# Mutating a minibinder against a T9SS C-terminal target domain-containing protein from Ignavibacteria

Target: MDFDGSFKFSEAVEIEINVPIKFSLKQNYPNPFNPSTTIKFSIPIAEFVALKIYDVLGSEVATLVNEEKPAGFYEVKFDASNLVSGFYFYRLQTGSFVETKKMMLVK

Starting binder: SPPPASEYVTIRVVFLKDKRGRYYARLLDKNTGERWFVKIDKNGRLTDRNAPEYIHSIFEYYPDEFARKVRLLQ

Modelled complex:
């Protein structure tokens, strides 16, 4: 590259980035929680993403994500101040990935 | 703390400016050794119409960080 020609770079700046290679849904933290917890997930490709909360009867009690997301690592806070203590489920669903995990609210 | 290494690849991105004020990025996938050389603008956006979709998606992950780095070349 550094030959005596017209093509020569005078300045350079760099960065390193980490790109997810798979879908993942992590266990919420803290768990048990009161009244807030964080849910982490990763998306390796841009897709429509739904992250929803259900009670033990299968009723949806919250929607945390319901939109197109670019590839990346995500953290989403869930505030359960208006819910009763007990078990809840969170489900990450995309066009190609579905996973459900359990969390425990202890007020 | 970062995810386990099995969950991601690391891409080194080098932002470059030539003597005529044109901007480029050189990308290296540190896991596979694959390399790309693409045109960008002064705001760190990809302008290379022939870049693969994978490269387009990389430029969508961290647009503000890329812009900040490219601004250092001014």
């Amino acid at each position: 590259m550094d030959f005596d020609g017209s093509f020569k770079f005078s300045e350079a700046v760099e960065i390193e980035i980490n790109v997810p290679i798979k879908f993942s849904l992590k266990q919420n933290y803290p768990n048990p929680f009161n009244p807030s917890t964080t849910i982490k997930f990763s998306i390796p490709i841009a897709e429509f993403v739904a992250l929803k909360i259900y009670d033990v009867l299968g009723s949806e009690v919250a929607t945390l994500v319901n939109e197109e997301k670019p590839a990346g690592f995500y953290e989403v806070k869930f505030d359960a101040s208006n819910l009763v203590s007990g078990f809840y489920f969170y489900r990450l669903q995309t066009g190609s990935f579905v996973e459900t995990k359990k969390m425990m609210l202890v007020k | 703390s970062p995810p386990p290494a099995s969950e991601y690849v690391t891409i080194r991105v080098v932002f470059l400016k030539d003597k005529r004020g044109r901007y480029y990025a050189r990308l290296l996938d540190k896991n596979t050794g694959e390399r790309w050389f693409v045109k960008i603008d002064k705001n760190g956006r990809l302008t290379d119409r022939n870049a693969p979709e994978y490269i387009h998606s990389i430029f969508e992950y961290y647009p503000d960080e890329f812009a900040r780095k490219v601004r250092l070349l001014q």

All structures and outcomes here are computed predictions, and none comes from measurement.

## The paired strand and its ends

Problem: Is the E7Q, I11E, K69R mutant predicted to bind better or worse than the starting binder?

Solution: Far worse, with no reliable pose. In the starting binder, loop residue Glu7 forms a salt bridge with target Lys26, strand residue Ile11 packs against target Ile17, and helix residue Lys69 lies on target Val13 and Ile15. Removing a charge pair and placing a carboxylate against a hydrocarbon side chain are both plausible costs.

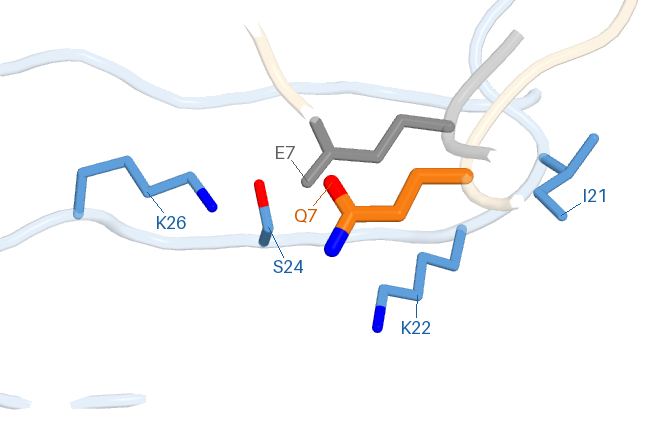
E7Q near target Ile21, Lys22, Ser24 and Lys26, with the old side chain gray, the new one orange and target residues blue. Dashes in these pictures mark polar contacts in a single prediction; the description keeps to bonds found in a majority of the models.

Problem: Do P2D, L16E and K69R weaken predicted binding?

Solution: No, they strengthen it, and this mutant becomes the running best. Binder Arg69 keeps the lysine's contacts, position 2 still has no steady partner, and Glu16 only grazes the target where leucine packed on target Phe9 and Ala12. Elsewhere, binder Ser57 gains a hydrogen bond to the backbone of target Ala71, while contacts with target Phe7 disappear. The contacts do not clearly explain the gain, but K69R now looks an unlikely cause of the previous loss.

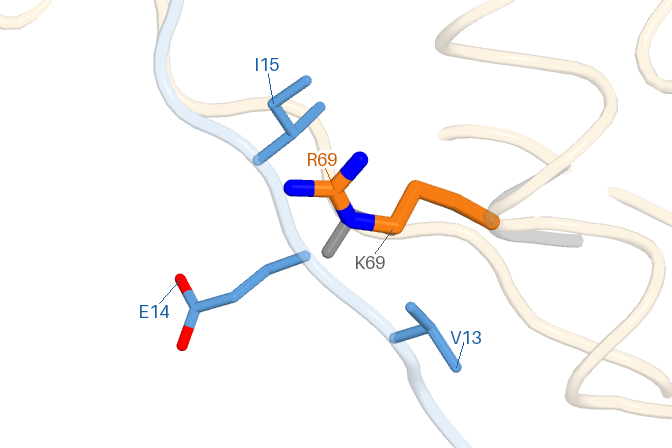
K69R beside target Val13, Glu14 and Ile15.

Problem: Would the E7Y, Y8M mutant be expected to bind less well than the running best?

Solution: Yes, far less well, and its placement is uncertain. Binder Glu7 pairs with target Lys22 and Lys26 in the running best, while Tyr8 packs on target Asn18 and Phe73. The mutations remove both the charge and the ring that probably secure this end of the strand.

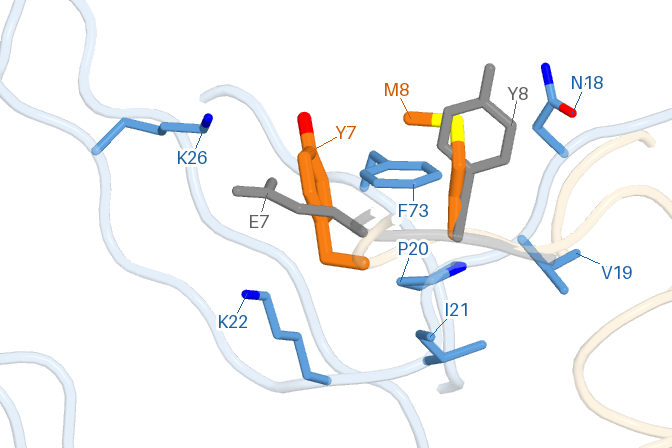
E7Y and Y8M near target Asn18, Ile21, Lys22, Lys26 and Phe73.

Problem: Are V13W and Y54L together neutral for predicted binding?

Solution: No, they are strongly detrimental. Binder Trp13 retains valine's backbone hydrogen bond to target Ile15 and its packing on target Ile15 and Ile17, but binder Ile11 and Ile58 lose that Ile17, suggesting crowding. In the binder's helix, Leu54 also drops tyrosine's contact with target Val19.

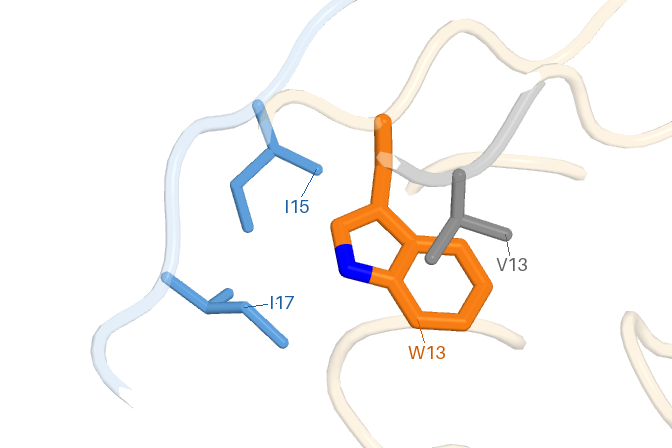
V13W against target Ile15 and Ile17.

Problem: Should the Y8F, V9L, R12V mutant bind better or worse than the running best?

Solution: Far worse in the prediction, which finds no convincing pose. Along the binder's strand, Tyr8 loses its hydroxyl, Val9 grows beside target Ile21, and Arg12 gives up the charge that pairs with target Glu14. Their separate effects are unknown.

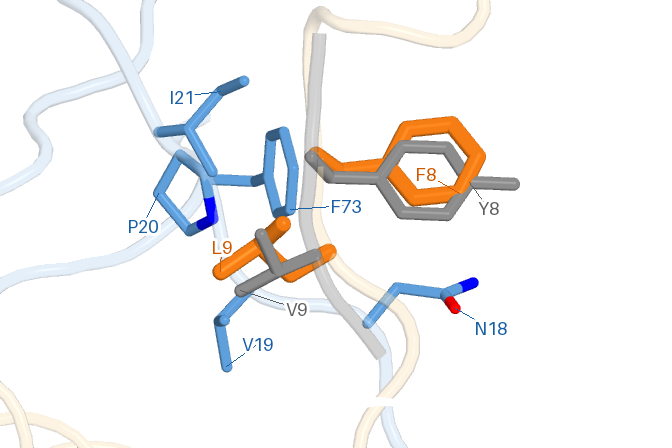
Y8F and V9L near target Asn18, Val19, Ile21 and Phe73.

## The strand and the neighboring helix

Problem: Do F15W, S57R and I58Q weaken modelled binding?

Solution: Yes, severely, leaving no dependable pose. In the running best, Phe15 packs on target Ile15, Ser57 hydrogen bonds to target Ala71, and Ile58 covers target Ile17 and Val19. Two bulkier side chains and an amide on a nonpolar patch could each disturb that fit.

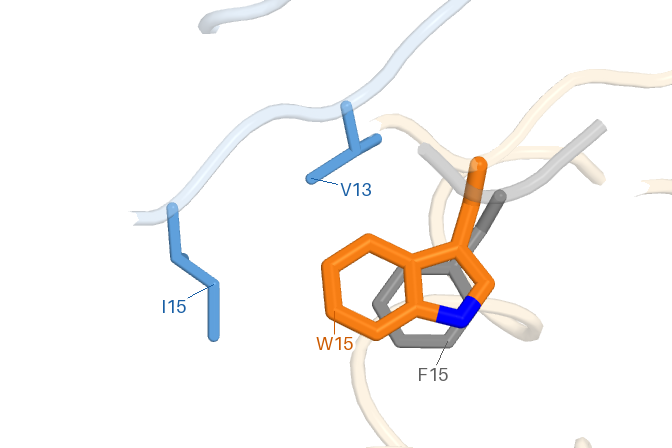
F15W beside target Val13 and Ile15.

Problem: Is the T10H, V13D, K30R mutant predicted to bind less well than the running best?

Solution: Yes, much less well, and the complex is poorly defined. Binder Thr10 normally hydrogen bonds to target Asn18, and loop residue Lys30 pairs with target Glu16. Arginine keeps that charge, so the likelier problem is binder Asp13, which favors strands poorly and brings a charge to target Ile15 and Ile17.

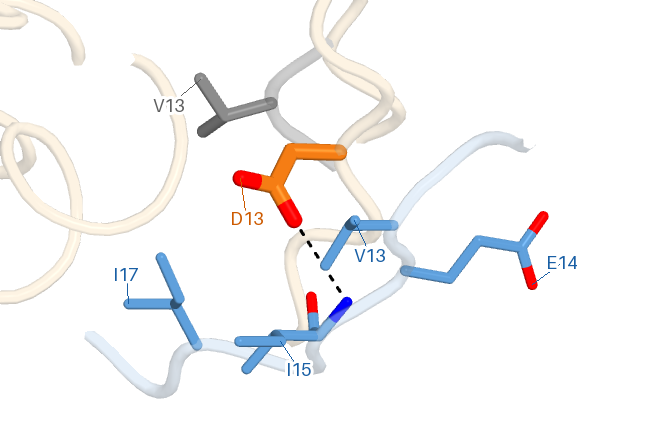
V13D near target Val13, Glu14, Ile15 and Ile17.

Problem: Is the V9W, L72V pair neutral as far as computed binding goes?

Solution: No, it is very harmful, and no trustworthy pose emerges. Binder Val9 sits against target Ile21, where tryptophan may be too large. Shortening binder Leu72 may also pull the helix end out of reach of target Val13.

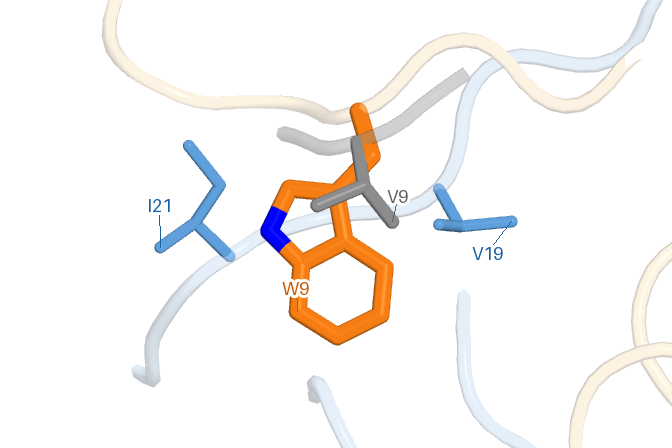
V9W beside target Val19 and Ile21.

Problem: Would the V9K, Y62M, L73T mutant be modelled as binding better or worse than the running best?

Solution: Worse. Binder Lys9 preserves valine's contacts, but Met62 lacks tyrosine's hydrogen bond to the backbone of target Asn18. Binder Thr73 reaches only target Val13, whereas leucine also covers Glu11 and Ala12. These helix losses may outweigh a new hydrogen bond from binder Arg69 to the backbone of target Glu14.

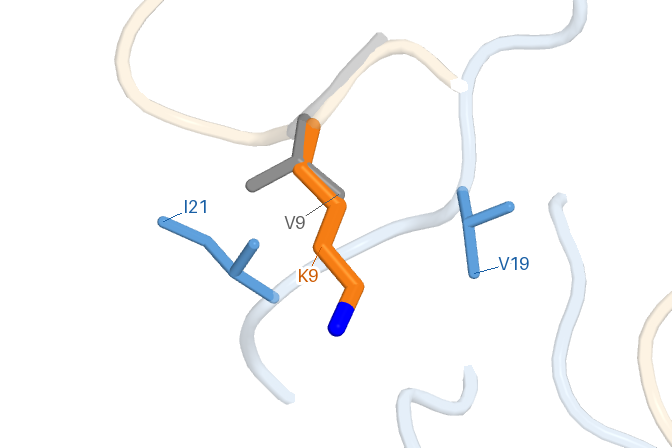
V9K beside target Val19 and Ile21.

Problem: Are V13Y and Y62V expected to weaken binding?

Solution: Yes, they are. Binder Tyr13 keeps valine's contacts, yet binder Ile11 loses target Ile17, as it does with Trp13, again suggesting too much bulk. Binder Val62 still touches target Ile17 but cannot make tyrosine's hydrogen bond to target Asn18.

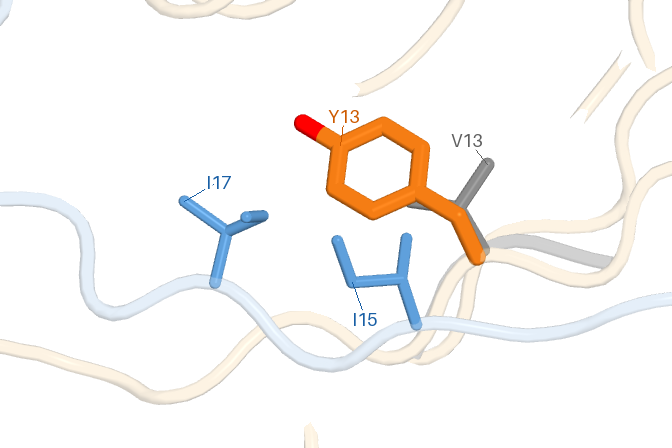
V13Y against target Ile15 and Ile17.

Problem: Would the E7M, E60Y, L72F mutant bind less well than the running best in the model?

Solution: Yes, far less well, with no settled pose. Methionine cannot replace binder Glu7's salt bridges. In the helix, rings take over from Glu60 at target Pro70 and Leu72 at target Val13, so poor fit may contribute too.

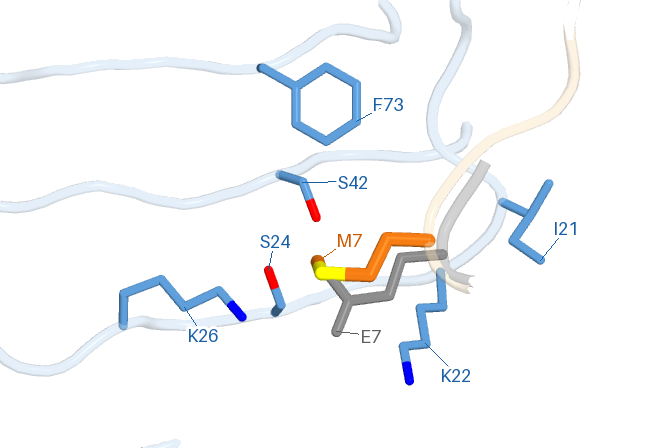
E7M near target Ile21, Lys22, Ser24 and Lys26.

Problem: Are E53I and L73G predicted to be neutral together?

Solution: No, they are highly detrimental, and the binder's position becomes uncertain. Binder Glu53 only brushes target Ala46, while Leu73 packs on target Glu11, Ala12 and Val13. Glycine removes that side chain and tends to loosen helices, making it the stronger suspect.

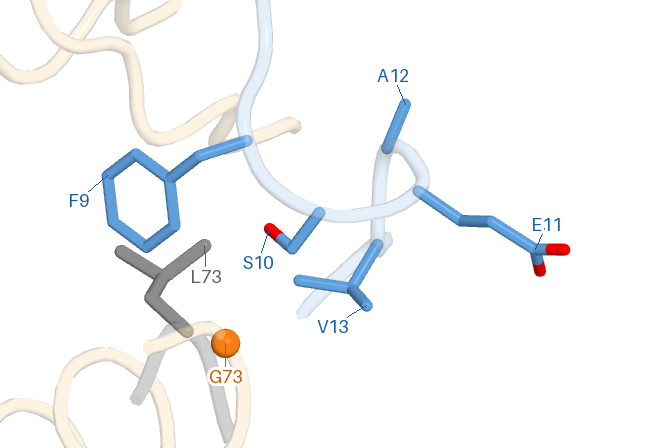
L73G beside target Glu11, Ala12 and Val13.

## Strand side chains and the N-terminal loop

Problem: Is the I11F, E16R mutant expected to bind better or worse than the running best?

Solution: Worse. Binder Phe11 adds target Val19 to isoleucine's contact with target Ile17, and Arg16 packs on target Ala12, which glutamate only grazes. However, binder Thr10 and Arg12 stop packing on target Glu16. The added bulk may shift the strand, so extra contacts need not mean a better fit.

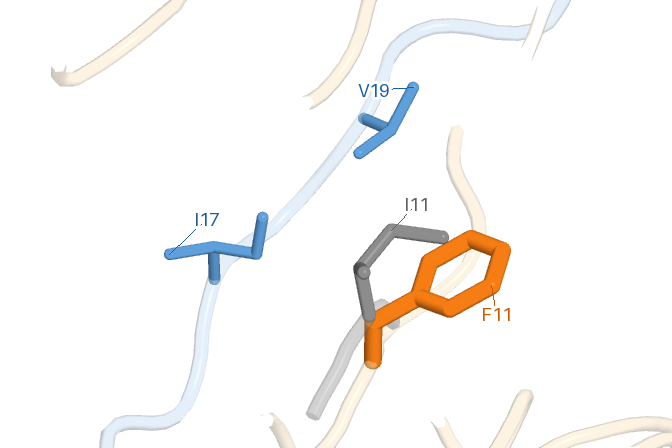
I11F against target Ile17 and Val19.

Problem: Do I11T and F15L weaken computed binding?

Solution: Yes, greatly, and no reliable pose remains. Binder Ile11 and Phe15 cover target Ile17 and Ile15, respectively. A smaller, polar threonine and a ringless leucine probably cover this nonpolar ridge less well.

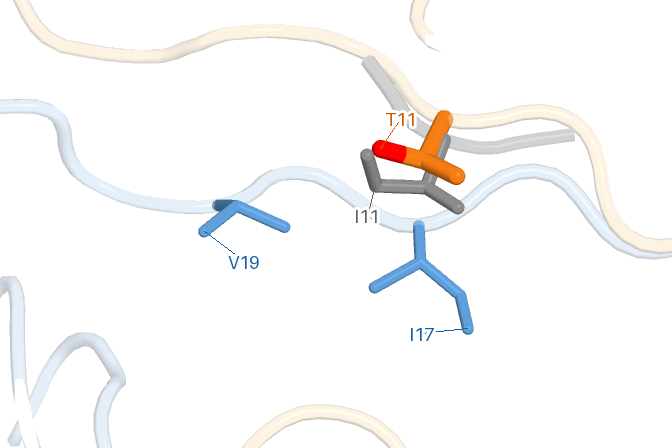
I11T beside target Ile17 and Val19.

Problem: Is the P3W, K17R mutant predicted to bind less well than the running best?

Solution: No, it is predicted to bind better and becomes the running best. In the binder's N-terminal loop, Pro3 touches only target Phe73, whereas Trp3 spreads across target Lys26, Lys40, Phe41, Ser42 and Phe73. Its broad ring suits aromatic neighbors and the hydrocarbon stems of lysines. Binder Arg17 also makes a backbone hydrogen bond with target Glu11, which lysine only skims, so either mutation may contribute.

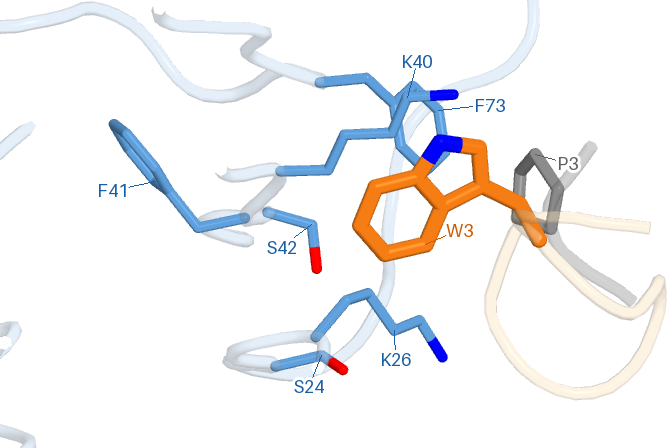
P3W among target Ser24, Lys26, Lys40, Phe41, Ser42 and Phe73.

## The strand and the helix near target Val19 and Ala71

Problem: Are V9S, Y54K and P63K neutral for modelled binding?

Solution: No, they are beneficial, giving a new running best. Binder Ser9 keeps the backbone hydrogen bond to target Val19 but loses valine's packing on target Ile21. Binder Lys54 gives up tyrosine's contact with target Val19, and position 63 has no steady partner before or after. Binder Ile11 now reaches target Val19 and binder Val14 meets target Glu14, so the strand may sit more snugly. Tyr54's contact appears dispensable, which points toward Trp13 in the earlier V13W, Y54L loss.

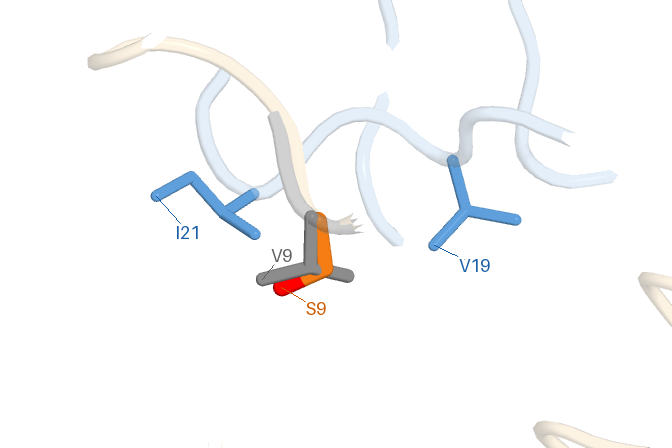
V9S beside target Val19 and Ile21.

Problem: Would the E7R, V14G, S57T mutant be expected to bind better or worse than the running best?

Solution: Far worse. Binder Arg7 gains a hydrogen bond to target Ser24, but loses the salt bridge with target Lys26 and puts positive charge near target Lys22. Binder Gly14 largely abandons target Glu14, and Thr57 packs on target Ala71 without serine's hydrogen bond. Binder Tyr61 also loses target Pro70, Phe73 and Tyr74, so the damage may have several sources.

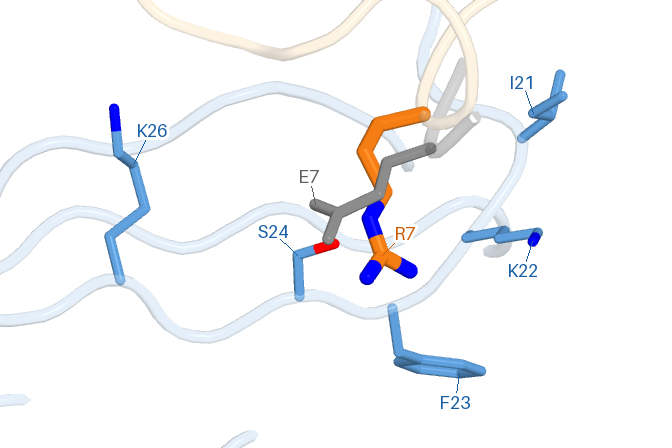
E7R near target Ile21, Lys22, Ser24 and Lys26.

Problem: Do S57K, E60V and F66L weaken predicted binding?

Solution: Yes, sharply. Binder Lys57 loses the hydrogen bond to target Ala71, Val60 leaves target Pro70, and Leu66 merely grazes target Ile15 where phenylalanine packs on target Ile17. With binder Tyr61 also losing target Phe73, the helix seems to be less well seated.

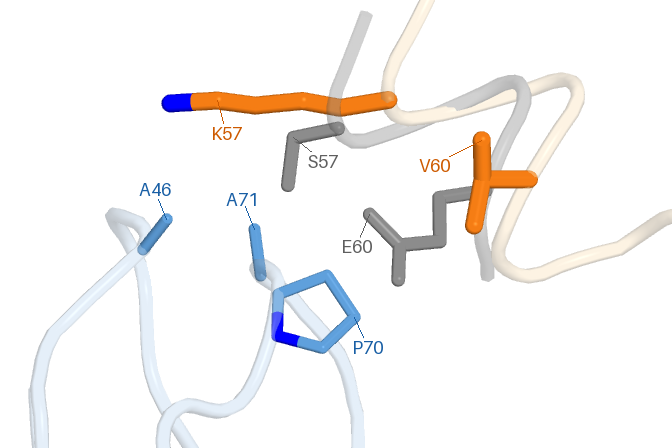
S57K and E60V near target Ala46, Pro70 and Ala71.

## The complex as a whole

The best design carries P2D, P3W, V9S, L16E, K17R, Y54K, P63K and K69R. It is predicted to bind far better than the start, with a confidently modelled interface.

Final binder: SDWPASEYSTIRVVFERDKRGRYYARLLDKNTGERWFVKIDKNGRLTDRNAPEKIHSIFEYYKDEFARRVRLLQ

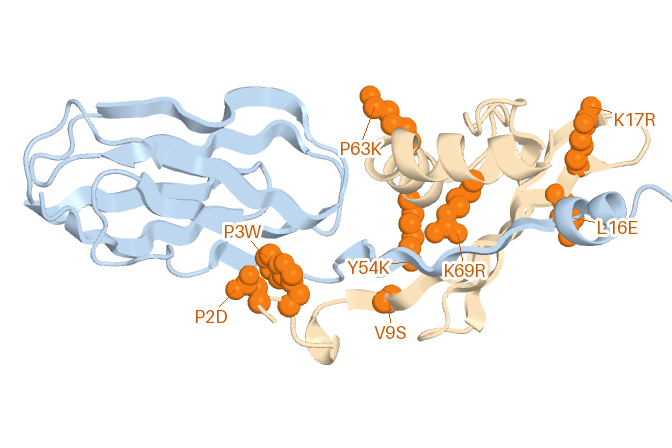
The final complex, with the target pale blue, the binder pale orange and side chains that differ from the start as orange spheres.

## What the target wants

The predictions favor a binder strand whose backbone pairs along target Val13 to Ile21. Because the mutations come in groups, individual side-chain preferences remain inferences. Binder Ile11 and Val13 supply medium-sized, branched nonpolar groups for target Ile15, Ile17 and Val19, with Phe15 retained alongside and a small serine accepted at position 9. Binder Arg12 and Lys30 provide positive partners for target Glu14 and Glu16.

At the binder's N-terminal end, the models favor acidic residues facing lysines, with Glu7 at target Lys26 and, in the final complex, Asp2 at target Lys40. They also favor aromatic rings, Trp3 and Tyr8, around target Phe73.

On the binder's helix, the favored pattern has Ser57 and Tyr62 hydrogen bonding to the target backbone, and Tyr61 lying on target Pro70 and Phe73. Nonpolar Ile58, Phe66, Leu72 and Leu73 cover the target strand.

The predictions argue against removing or reversing the charge at binder position 7, placing polar or aromatic residues at 11 or 13, enlarging 9 or 57, and trimming 62 or 73.